The target is bacterial shikimate kinase.

Target sequence: MAELIFLIGYRAVGKTTIGRQLAAQLGYDFVDSDIMICENKGQTVAEIVAAEGWAGFRAAEAAVLASLVQRRRCVVATGGGAILHQALWKELKQTGVVVWLRAEQDVICSRIMGDEATAGQRPSLTGGGICSEVVTVLAEREPLYQKLADLTVDSGCMTPQQAMMQIVDFVSQDG

Starting nanobody, numbered sequentially along the chain: DVQLQASGGGSVQAGGSLRLSCVASQNLINFESVGWYRQVPGSQRERVALILAEIIMYAGSVEGRFTISRDNAKNSIYLQMNNLKPEDSAVYYCRARGFGLYWGQGTQVTVSS

Modelled complex:
């Protein structure tokens, strides 16, 4: 049975919700890497980027992910751009199972527009700007998610509990 | 607001080279990604080259011929285009993404056979 499970995927696909349920079901710890970054820095993502740029955020993200290599009995929800650390994932894949939570772009757009906290972080147009951005970023990142994944779960077509149980079945059958 | 000013387009014969430049109104470290797209009339914009954190991505049709680079001191993004082909003819747009998505005005590249 896998001792370390990474959830990858774009924002709003349910990584935190499904990850918490998965960790509870397995009796594992749960870590959200973005929360850990922000707690380590004492800042929000926006504040980190304002002070240190995206390069600073990526460096903090790499440090958090690297710190998780030795974790056991842990489910990690990663940020949507965590897969960009190509060299680091060579090591992480040796220690953990990688699960890609995906959803169709229209589902992601709808969830982001319903989340006022996410929408309030952007100097953007109304919903059209959000959806154009989702399409563009997904096209850039989906090949990277697909390359890393040991399991792909379509979280947009099912409940968080159903998605969680697919992951449980996958990791239990291998172990 | 973010402004991107692309330049360096023009006409060239097949096999020739052009270098596109894009100057941003903000420090490039404020962007998660920077890149170049192109568009032929009647088609959607297609990605040509992208710097996304430590990853550089190219369209298959331009790999080995085009090189994207950035100069943070000059807030500039470049596309060196070598061994140009008639199918490279398009309007080229620079793009930056931070919290929002920003496009430059296009610069025309025309490659004659």
């Amino acid at each position: 049975m896998a001792e370390l499970i990474f959830l990858i995927g774009y924002r709003a696909v349910g990584k935190t919700t499904i990850g918490r349920q998965l960790a509870a079901q397995l009796g594992y710890d749960f870590v959200d890497s973005d929360i850990m970054i922000c707690e380590n820095k004492g800042q929000t993502v926006a504040e980190i980027v304002a002070a240190e740029g995206w390069a600073g955020f990526r460096a903090a993200e790499a440090a958090v992910l690297a710190s998780l290599v030795q974790r056991r009995r842990c489910v990690v929800a990663t940020g949507g751009g965590a897969i960009l650390h190509q060299a680091l994932w060579k090591e992480l894949k040796q220690t953990g199972v990688v699960v890609w939570l995906r959803a169709e772009q229209d589902v992601i757009c709808s969830r982001i527009m319903g989340d006022e906290a996410t929408a309030g972080q952007r100097p953007s147009l109304t919903g059209g700007g959000i959806c154009s951005e989702v399409v563009t970023v997904l096209a850039e990142r989906e090949p990277l998610y697909q390359k890393l994944a040991d399991l792909t779960v379509d979280s947009g077509c099912m409940t968080p509990q159903q998605a969680m149980m697919q992951i449980v079945d996958f990791v239990s059958q291998d172990g | 607001d973010v402004q991107l000013q692309a330049s360096g387009g023009g006409s060239v014969q097949a096999g020739g080279s052009l270098r596109l430049s894009c100057v941003a109104s903000q420090n490039l470290i404020n962007f998660e990604s920077v890149g170049w797209y192109r568009q032929v009339p009647g088609s959607q914009r297609e990605r040509v080259a992208l710097i996304l954190a430590e990853i550089i991505m190219y369209a298959g049709s331009v790999e080995g011929r085009f090189t994207i680079s950035r100069d943070n001191a000059k807030n500039s993004i470049y596309l060196q285009m070598n061994n140009l082909k008639p199918e490279d003819s398009a309007v080229y747009y620079c793009r930056a993404r931070g919290f929002g998505l920003y496009w430059g005005q296009g610069t025309q590249v025309t490659v004659s056979s």

None of these binders has been made or assayed, so every structure and binding effect is a computed prediction.

## Step 1: Position 30

Given Asn30→Ile in CDR1, the binder is predicted to bind the target better. The starting nanobody has no reliable placement, whereas the variant docks with the Ile30 backbone hydrogen-bonded to target Trp54. Since this bond does not use the new side chain, isoleucine may act through the loop's conformation. The variant becomes the working design.

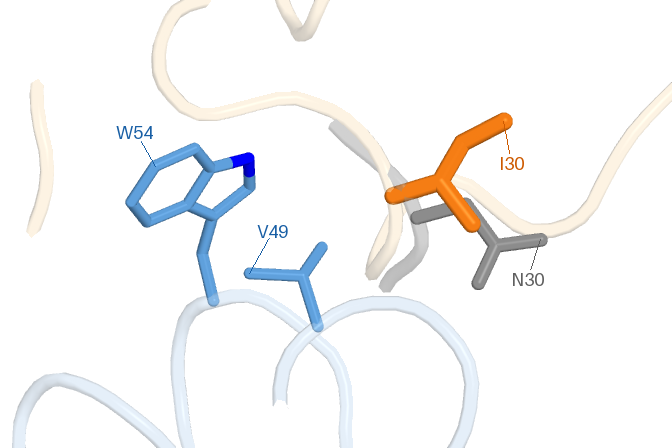
Asn30→Ile near target Val49 and Trp54, with the old side chain in gray, the new in orange and target residues in blue. Here and below, any dashes link polar atoms that lie close in one sampled model; the discussion ignores those that don't recur across predictions.

## Step 2: Position 33

The Ser33→Asn variant's predicted binding roughly parallels that of the working design. Both polar CDR1 side chains hydrogen-bond to target Glu140, so the exchange appears to add little, and binder Leu52 ceases to rest against that glutamate. Ser33 stays.

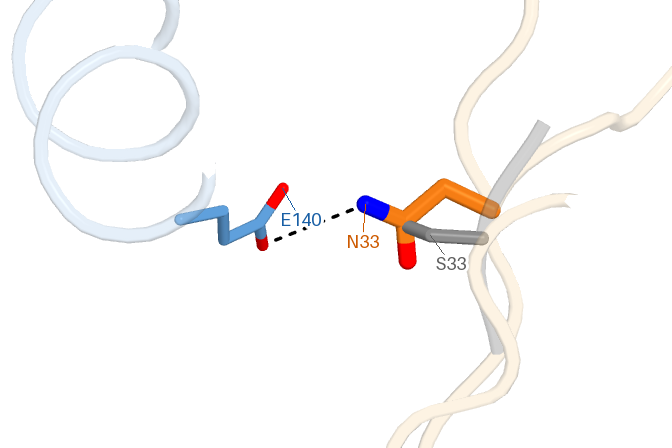
Ser33→Asn with target Glu140.

## Step 3: Position 97

With Arg97→Glu in CDR3, predicted binding improves. Arginine lies against target Thr136 and Val137 and forms a salt bridge with Glu140, but sits near the positive Arg141. Glutamate keeps the Val137 contact and removes that repulsion, although it approaches the negative Glu133.

Binder Leu52 leaves Glu140, while framework Tyr37 gains a hydrogen bond to it, Phe99 reaches target Pro123 and Leu101 meets Glu133. These gains and the relief near Arg141 plausibly outweigh the lost bridge. Glu97 is carried forward.

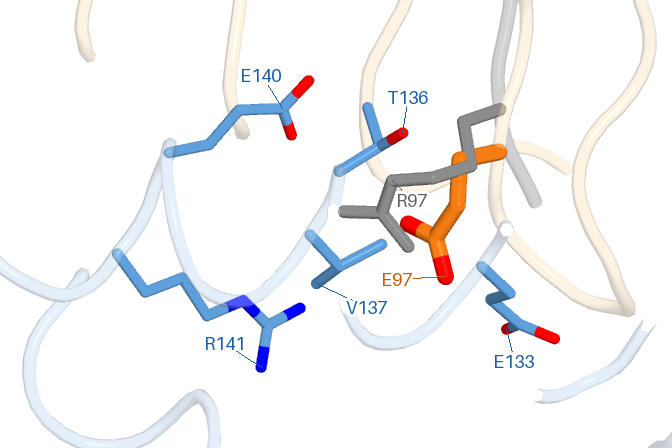
Arg97→Glu among target Glu133, Thr136, Val137, Glu140 and Arg141.

## Step 4: Positions 95 and 99

The binder with Arg95→His and Phe99→Leu, both in CDR3, is expected to bind less avidly than the working design. Arg95 forms a salt bridge with target Glu140, which the shorter, mostly neutral histidine only grazes. Phe99 covers target Ala46, Val49, Pro123 and Leu125, with a backbone hydrogen bond to Leu125; leucine retains only Ala46. Binder Glu97 also approaches the like charge of Glu140. Either mutation could be responsible, and neither is kept.

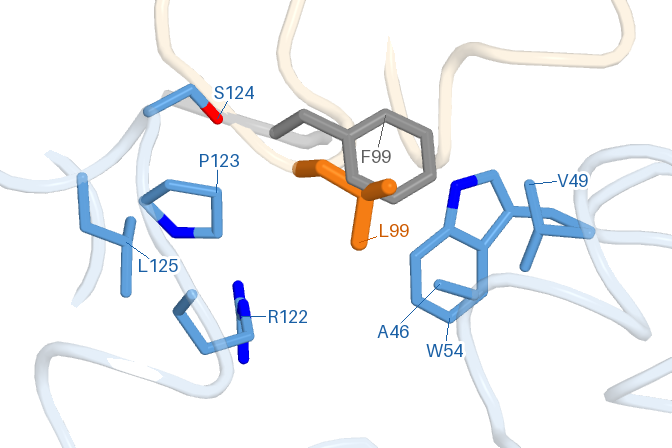
Phe99→Leu with target Ala46, Val49, Pro123 and Leu125.

## Step 5: Position 32

The complex bearing Glu32→Trp in CDR1 is predicted to be far looser than that of the working design. Glutamate rests against target Trp54 and pairs with Arg58, whereas the variant cannot be placed reliably. A bulky, neutral ring cannot supply the salt bridge and may crowd the site. Glu32 remains.

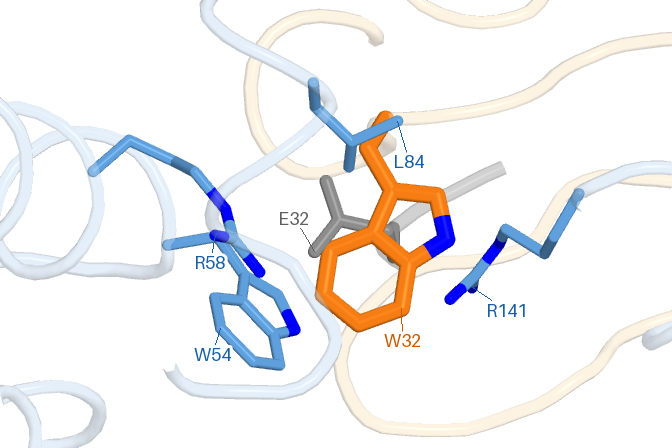
Glu32→Trp near target Trp54, Arg58 and Arg141.

## Step 6: Positions 29 and 33

In the variant with Ile29→Thr and Ser33→Val, both in CDR1, the modelled hold on the target is weaker. Threonine preserves the backbone hydrogen bond to target Trp54 but loses isoleucine's contact with Gly53. Valine, like serine in the current model, only brushes Glu140. Binder Glu97 gains a salt bridge to Arg141 but nears Glu140, and Phe99 reaches target Val45. These mixed changes do not single out a cause, and both mutations are dropped.

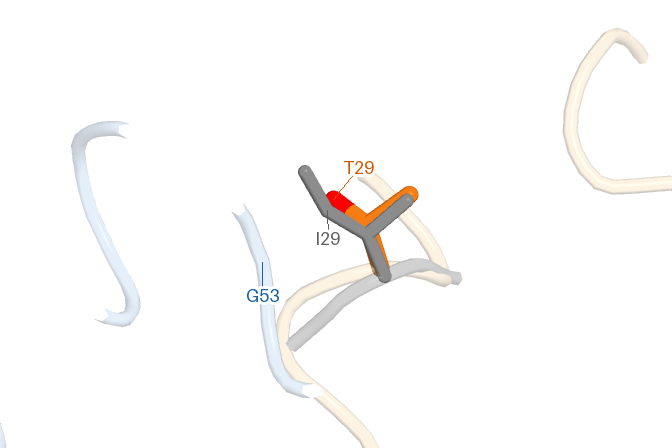
Ile29→Thr beside target Gly53.

## Step 7: Position 99

Given Phe99→Leu alone, the binder is predicted to bind worse. Leucine touches target Ala46 and Trp54 but gives up Val49, Pro123 and Leu125, including the backbone bond, while binder Leu101 loses Thr136. This nonpolar patch seems to suit a broad aromatic ring, and leucine may account for at least part of the decline in step 4. Phe99 stays.

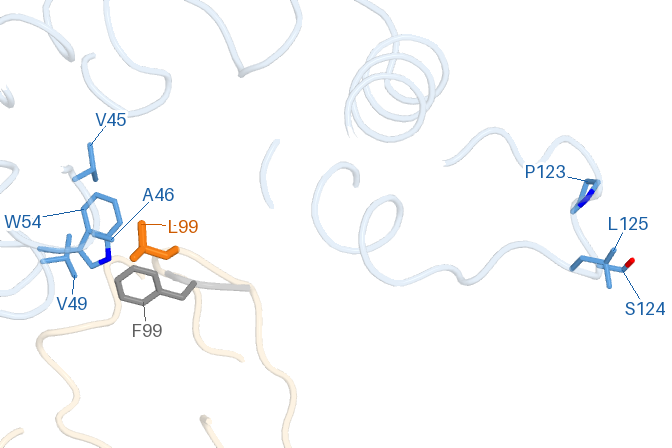
Phe99→Leu among target Ala46, Val49, Trp54, Pro123 and Leu125.

## Step 8: Position 29

In predicted binding, the Ile29→Ser variant outperforms the working design. Like threonine, serine keeps the backbone bond to target Trp54 and loses Gly53, so that packing appears dispensable. Binder Phe99 exchanges Pro123 for Val45, and Leu101 loses Thr136. The contacts do not explain the gain, though a small, unbranched residue may fit more easily beside this target turn. Ser29 joins the working design.

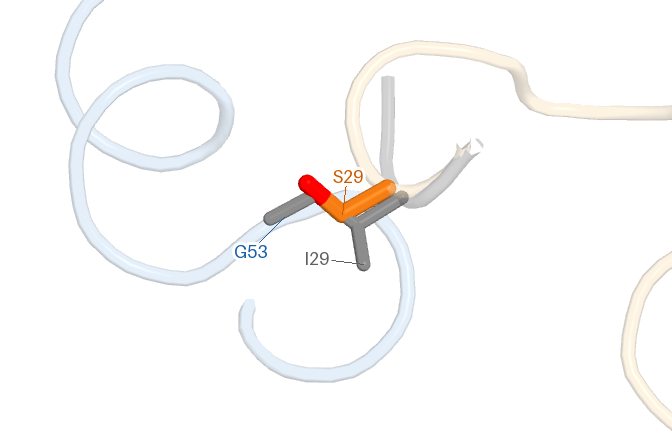
Ile29→Ser beside target Gly53.

## Step 9: Position 50

With Leu50→Asn in CDR2, predicted binding deteriorates. Both residues lie against target Glu140, and asparagine adds a hydrogen bond to it. Binder Ser33 and Arg95 also gain bonds, to Glu140 and Thr136 respectively, but Tyr37 loses its bond to Glu140. The new bonds may not repay that loss and the cost of stripping water from an amide. Leu50 is retained.

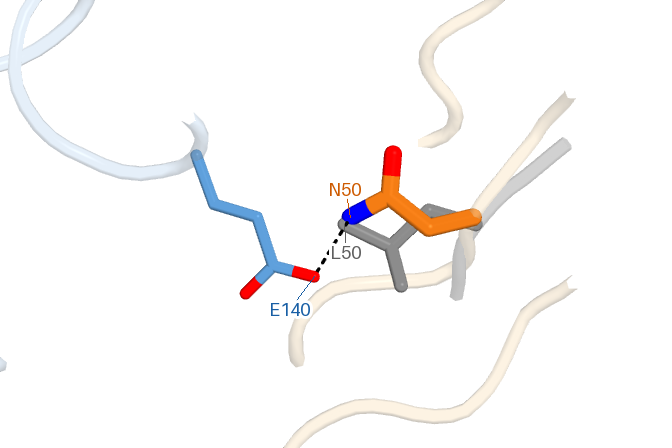
Leu50→Asn with target Glu140.

## Step 10: Position 95

The binder with Arg95→Trp is expected to bind far less avidly than the working design. Tryptophan keeps arginine's contact with target Thr136 and lies against Glu140, but the salt bridge disappears. Covering a carboxylate without balancing its charge is probably costly, consistent with the histidine variant in step 4. Arg95 stays.

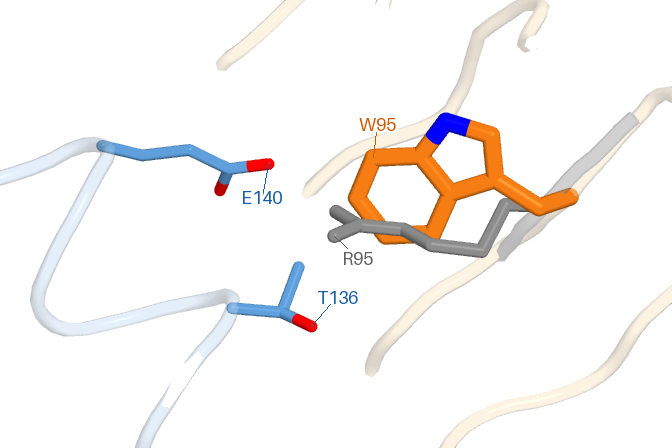
Arg95→Trp with target Thr136 and Glu140.

## Step 11: Positions 29 and 99

The complex bearing Ser29→Asn and Phe99→Val is computed to be much looser. In the working design, the Ser29 backbone bonds to target Trp54, and Phe99 spans Val45, Ala46, Val49 and Trp54; the variant has no dependable docking position. The leucine result suggests that valine is too small, but asparagine may contribute too. Neither is kept.

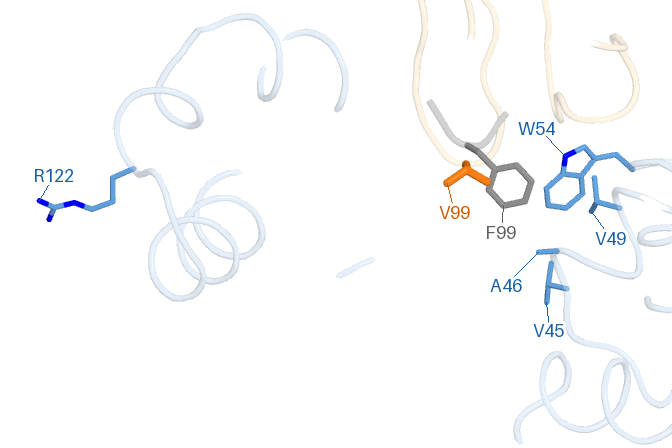
Phe99→Val near target Val45, Ala46, Val49 and Trp54.

## Step 12: Position 32

With Glu32→Trp, now in the Ser29 background, the modelled hold on the target is again far weaker. Glu32 here bridges both target Arg58 and Arg141 while resting against Trp54, and tryptophan once more leaves the placement uncertain. The repetition supports a need for negative charge between these arginines, although bulk may also matter. Glu32 remains.

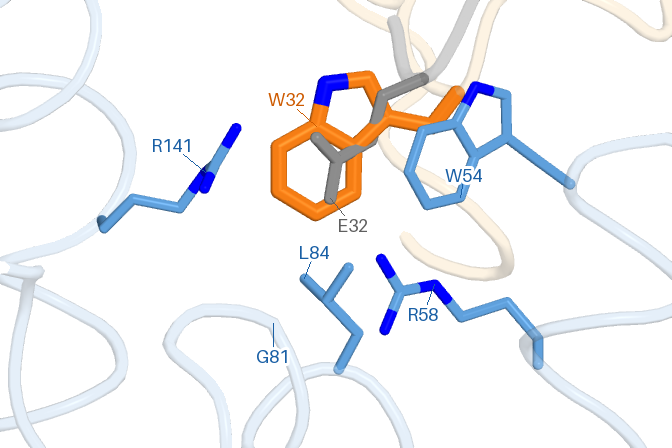
Glu32→Trp near target Trp54, Arg58, Leu84 and Arg141.

## Step 13: Position 52

Given Leu52→Asn in CDR2, the binder is expected to bind worse. Both residues touch target Leu84, so the difference probably lies in the character of the contact: two leucines bury nonpolar surface together, whereas an amide finds no bonding partner in a leucine side chain. Leu52 stays.

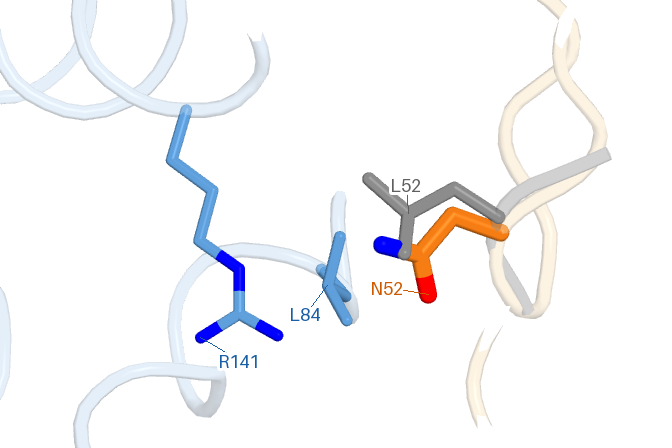
Leu52→Asn near target Leu84 and Arg141.

## Step 14: Position 97

The Glu97→Ala variant's predicted binding falls below that of the working design. Alanine removes the repulsion with target Glu133, but also loses Val137 and makes no persistent contact, while binder Leu101 gains target Ser132. Glutamate thus seems to do more than displace arginine, perhaps through its reach and its charge near Arg141. It is retained.

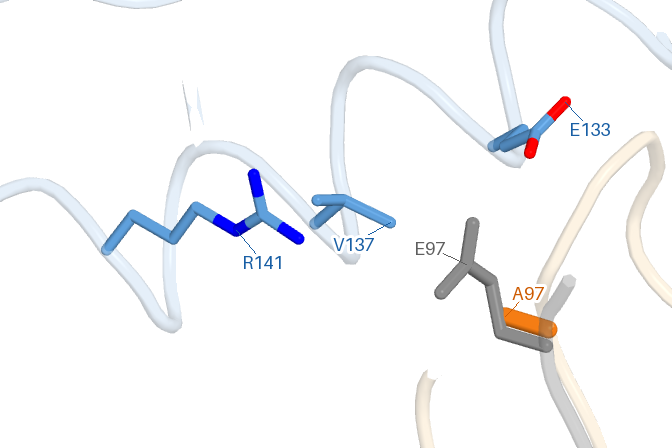
Glu97→Ala near target Glu133, Val137 and Arg141.

## Step 15: Positions 30 and 98

With Ile30→Lys in CDR1 and Gly98→Tyr in CDR3, predicted binding improves. Lysine maintains a backbone bond to target Trp54 and adds a hydrogen bond to the backbone of Ala50. Where glycine hardly reaches Trp54, tyrosine lies against it and Val49, and bonds to Trp54 through its backbone.

Binder Ser29 gains a backbone bond to target Ala55, and Glu97 trades Val137 for a salt bridge with Arg141, though close to Glu140. Phe99 relinquishes Val45 and Trp54. Added polar anchoring and aromatic packing could both help, but their shares cannot be separated. Both mutations are carried forward.

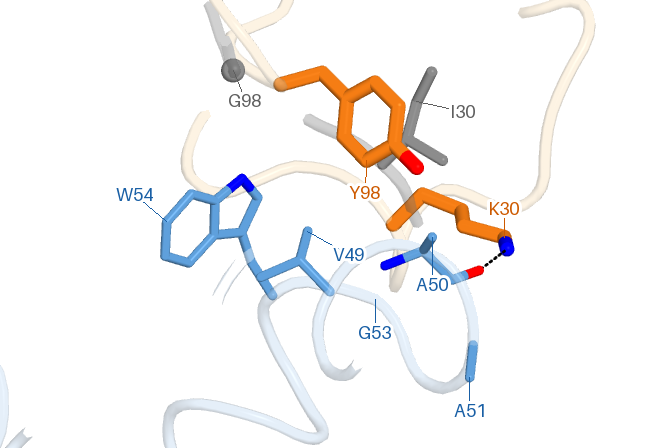
Ile30→Lys and Gly98→Tyr with target Val49, Ala50 and Trp54.

## Step 16: Positions 29 and 98

The binder with Ser29→Ala and Tyr98→Arg is expected to bind less avidly than the working design. Alanine preserves the backbone bonds to target Trp54 and Ala55. Arginine keeps its own backbone bond to Trp54 but loses tyrosine's packing against Val49 and Trp54. Binder Phe99 regains Trp54, while Lys30 loses its backbone bond there. The missing ring is a plausible cause, though it is not isolated. Both mutations are discarded.

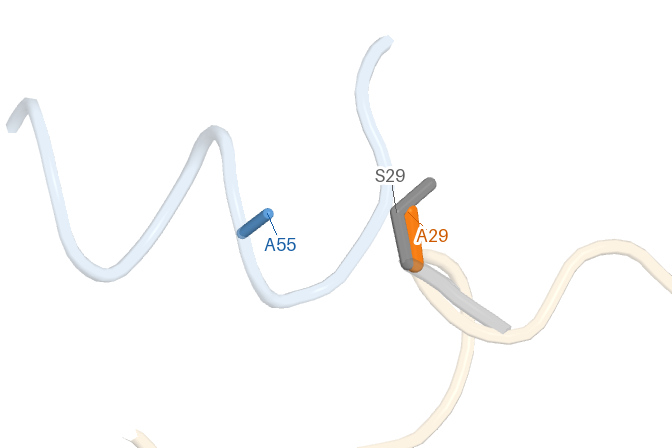
Ser29→Ala beside target Ala55.

## Step 17: Position 31

The complex bearing Phe31→Asp in CDR1 is predicted to be far looser. Phenylalanine only skims target Trp54, yet the variant has no reliable placement. So slight a contact does not explain the loss; the ring may instead support the loop's shape. Phe31 stays.

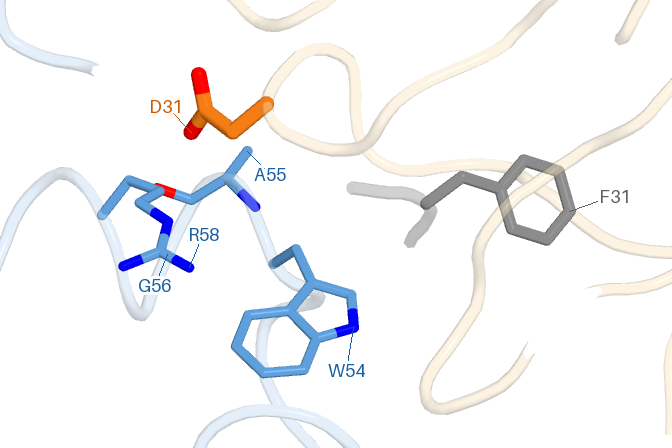
Phe31→Asp, laid onto the earlier design's pose, near target Trp54, Ala55 and Arg58.

## What the predictions favor

The best design is that of step 15, carrying Ile29→Ser, Asn30→Lys, Arg97→Glu and Gly98→Tyr. It has a confidently modelled interface and is predicted to bind far better than the starting nanobody.

Final sequence: DVQLQASGGGSVQAGGSLRLSCVASQNLSKFESVGWYRQVPGSQRERVALILAEIIMYAGSVEGRFTISRDNAKNSIYLQMNNLKPEDSAVYYCRAEYFGLYWGQGTQVTVSS

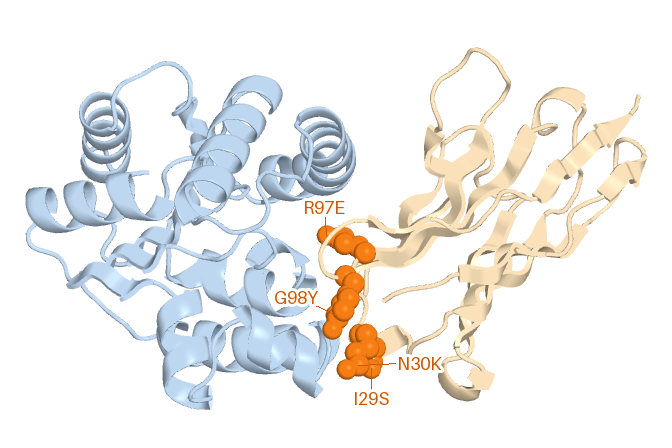
The final complex, with the target in pale blue, the binder in pale orange and side chains that differ from the start as orange spheres.

Around target Trp54, the predictions favor backbone hydrogen bonds from binder Ser29 and Lys30, with aromatic residues at 98 and 99 covering target Ala46, Val49 and Trp54. The charged surface calls for matching partners: binder Glu32 for target Arg58 and Arg141, Glu97 for Arg141, and Arg95 for Glu140, which also accepts a hydrogen bond from Tyr37.

Nonpolar side chains complete the interface. Binder Leu50 rests on target Glu140, Leu101 lies along Glu133, Thr136 and Val137, and binder Leu52, Ala53, Ile55 and Met57 together cover target Leu84, Gln86 and Leu144.

The predictions disfavor tryptophan in place of the charges at binder positions 32 and 95, arginine or alanine at 97, smaller aliphatic residues at 99, asparagine at 50 or 52, and aspartate in place of Phe31, however little that ring touches the target.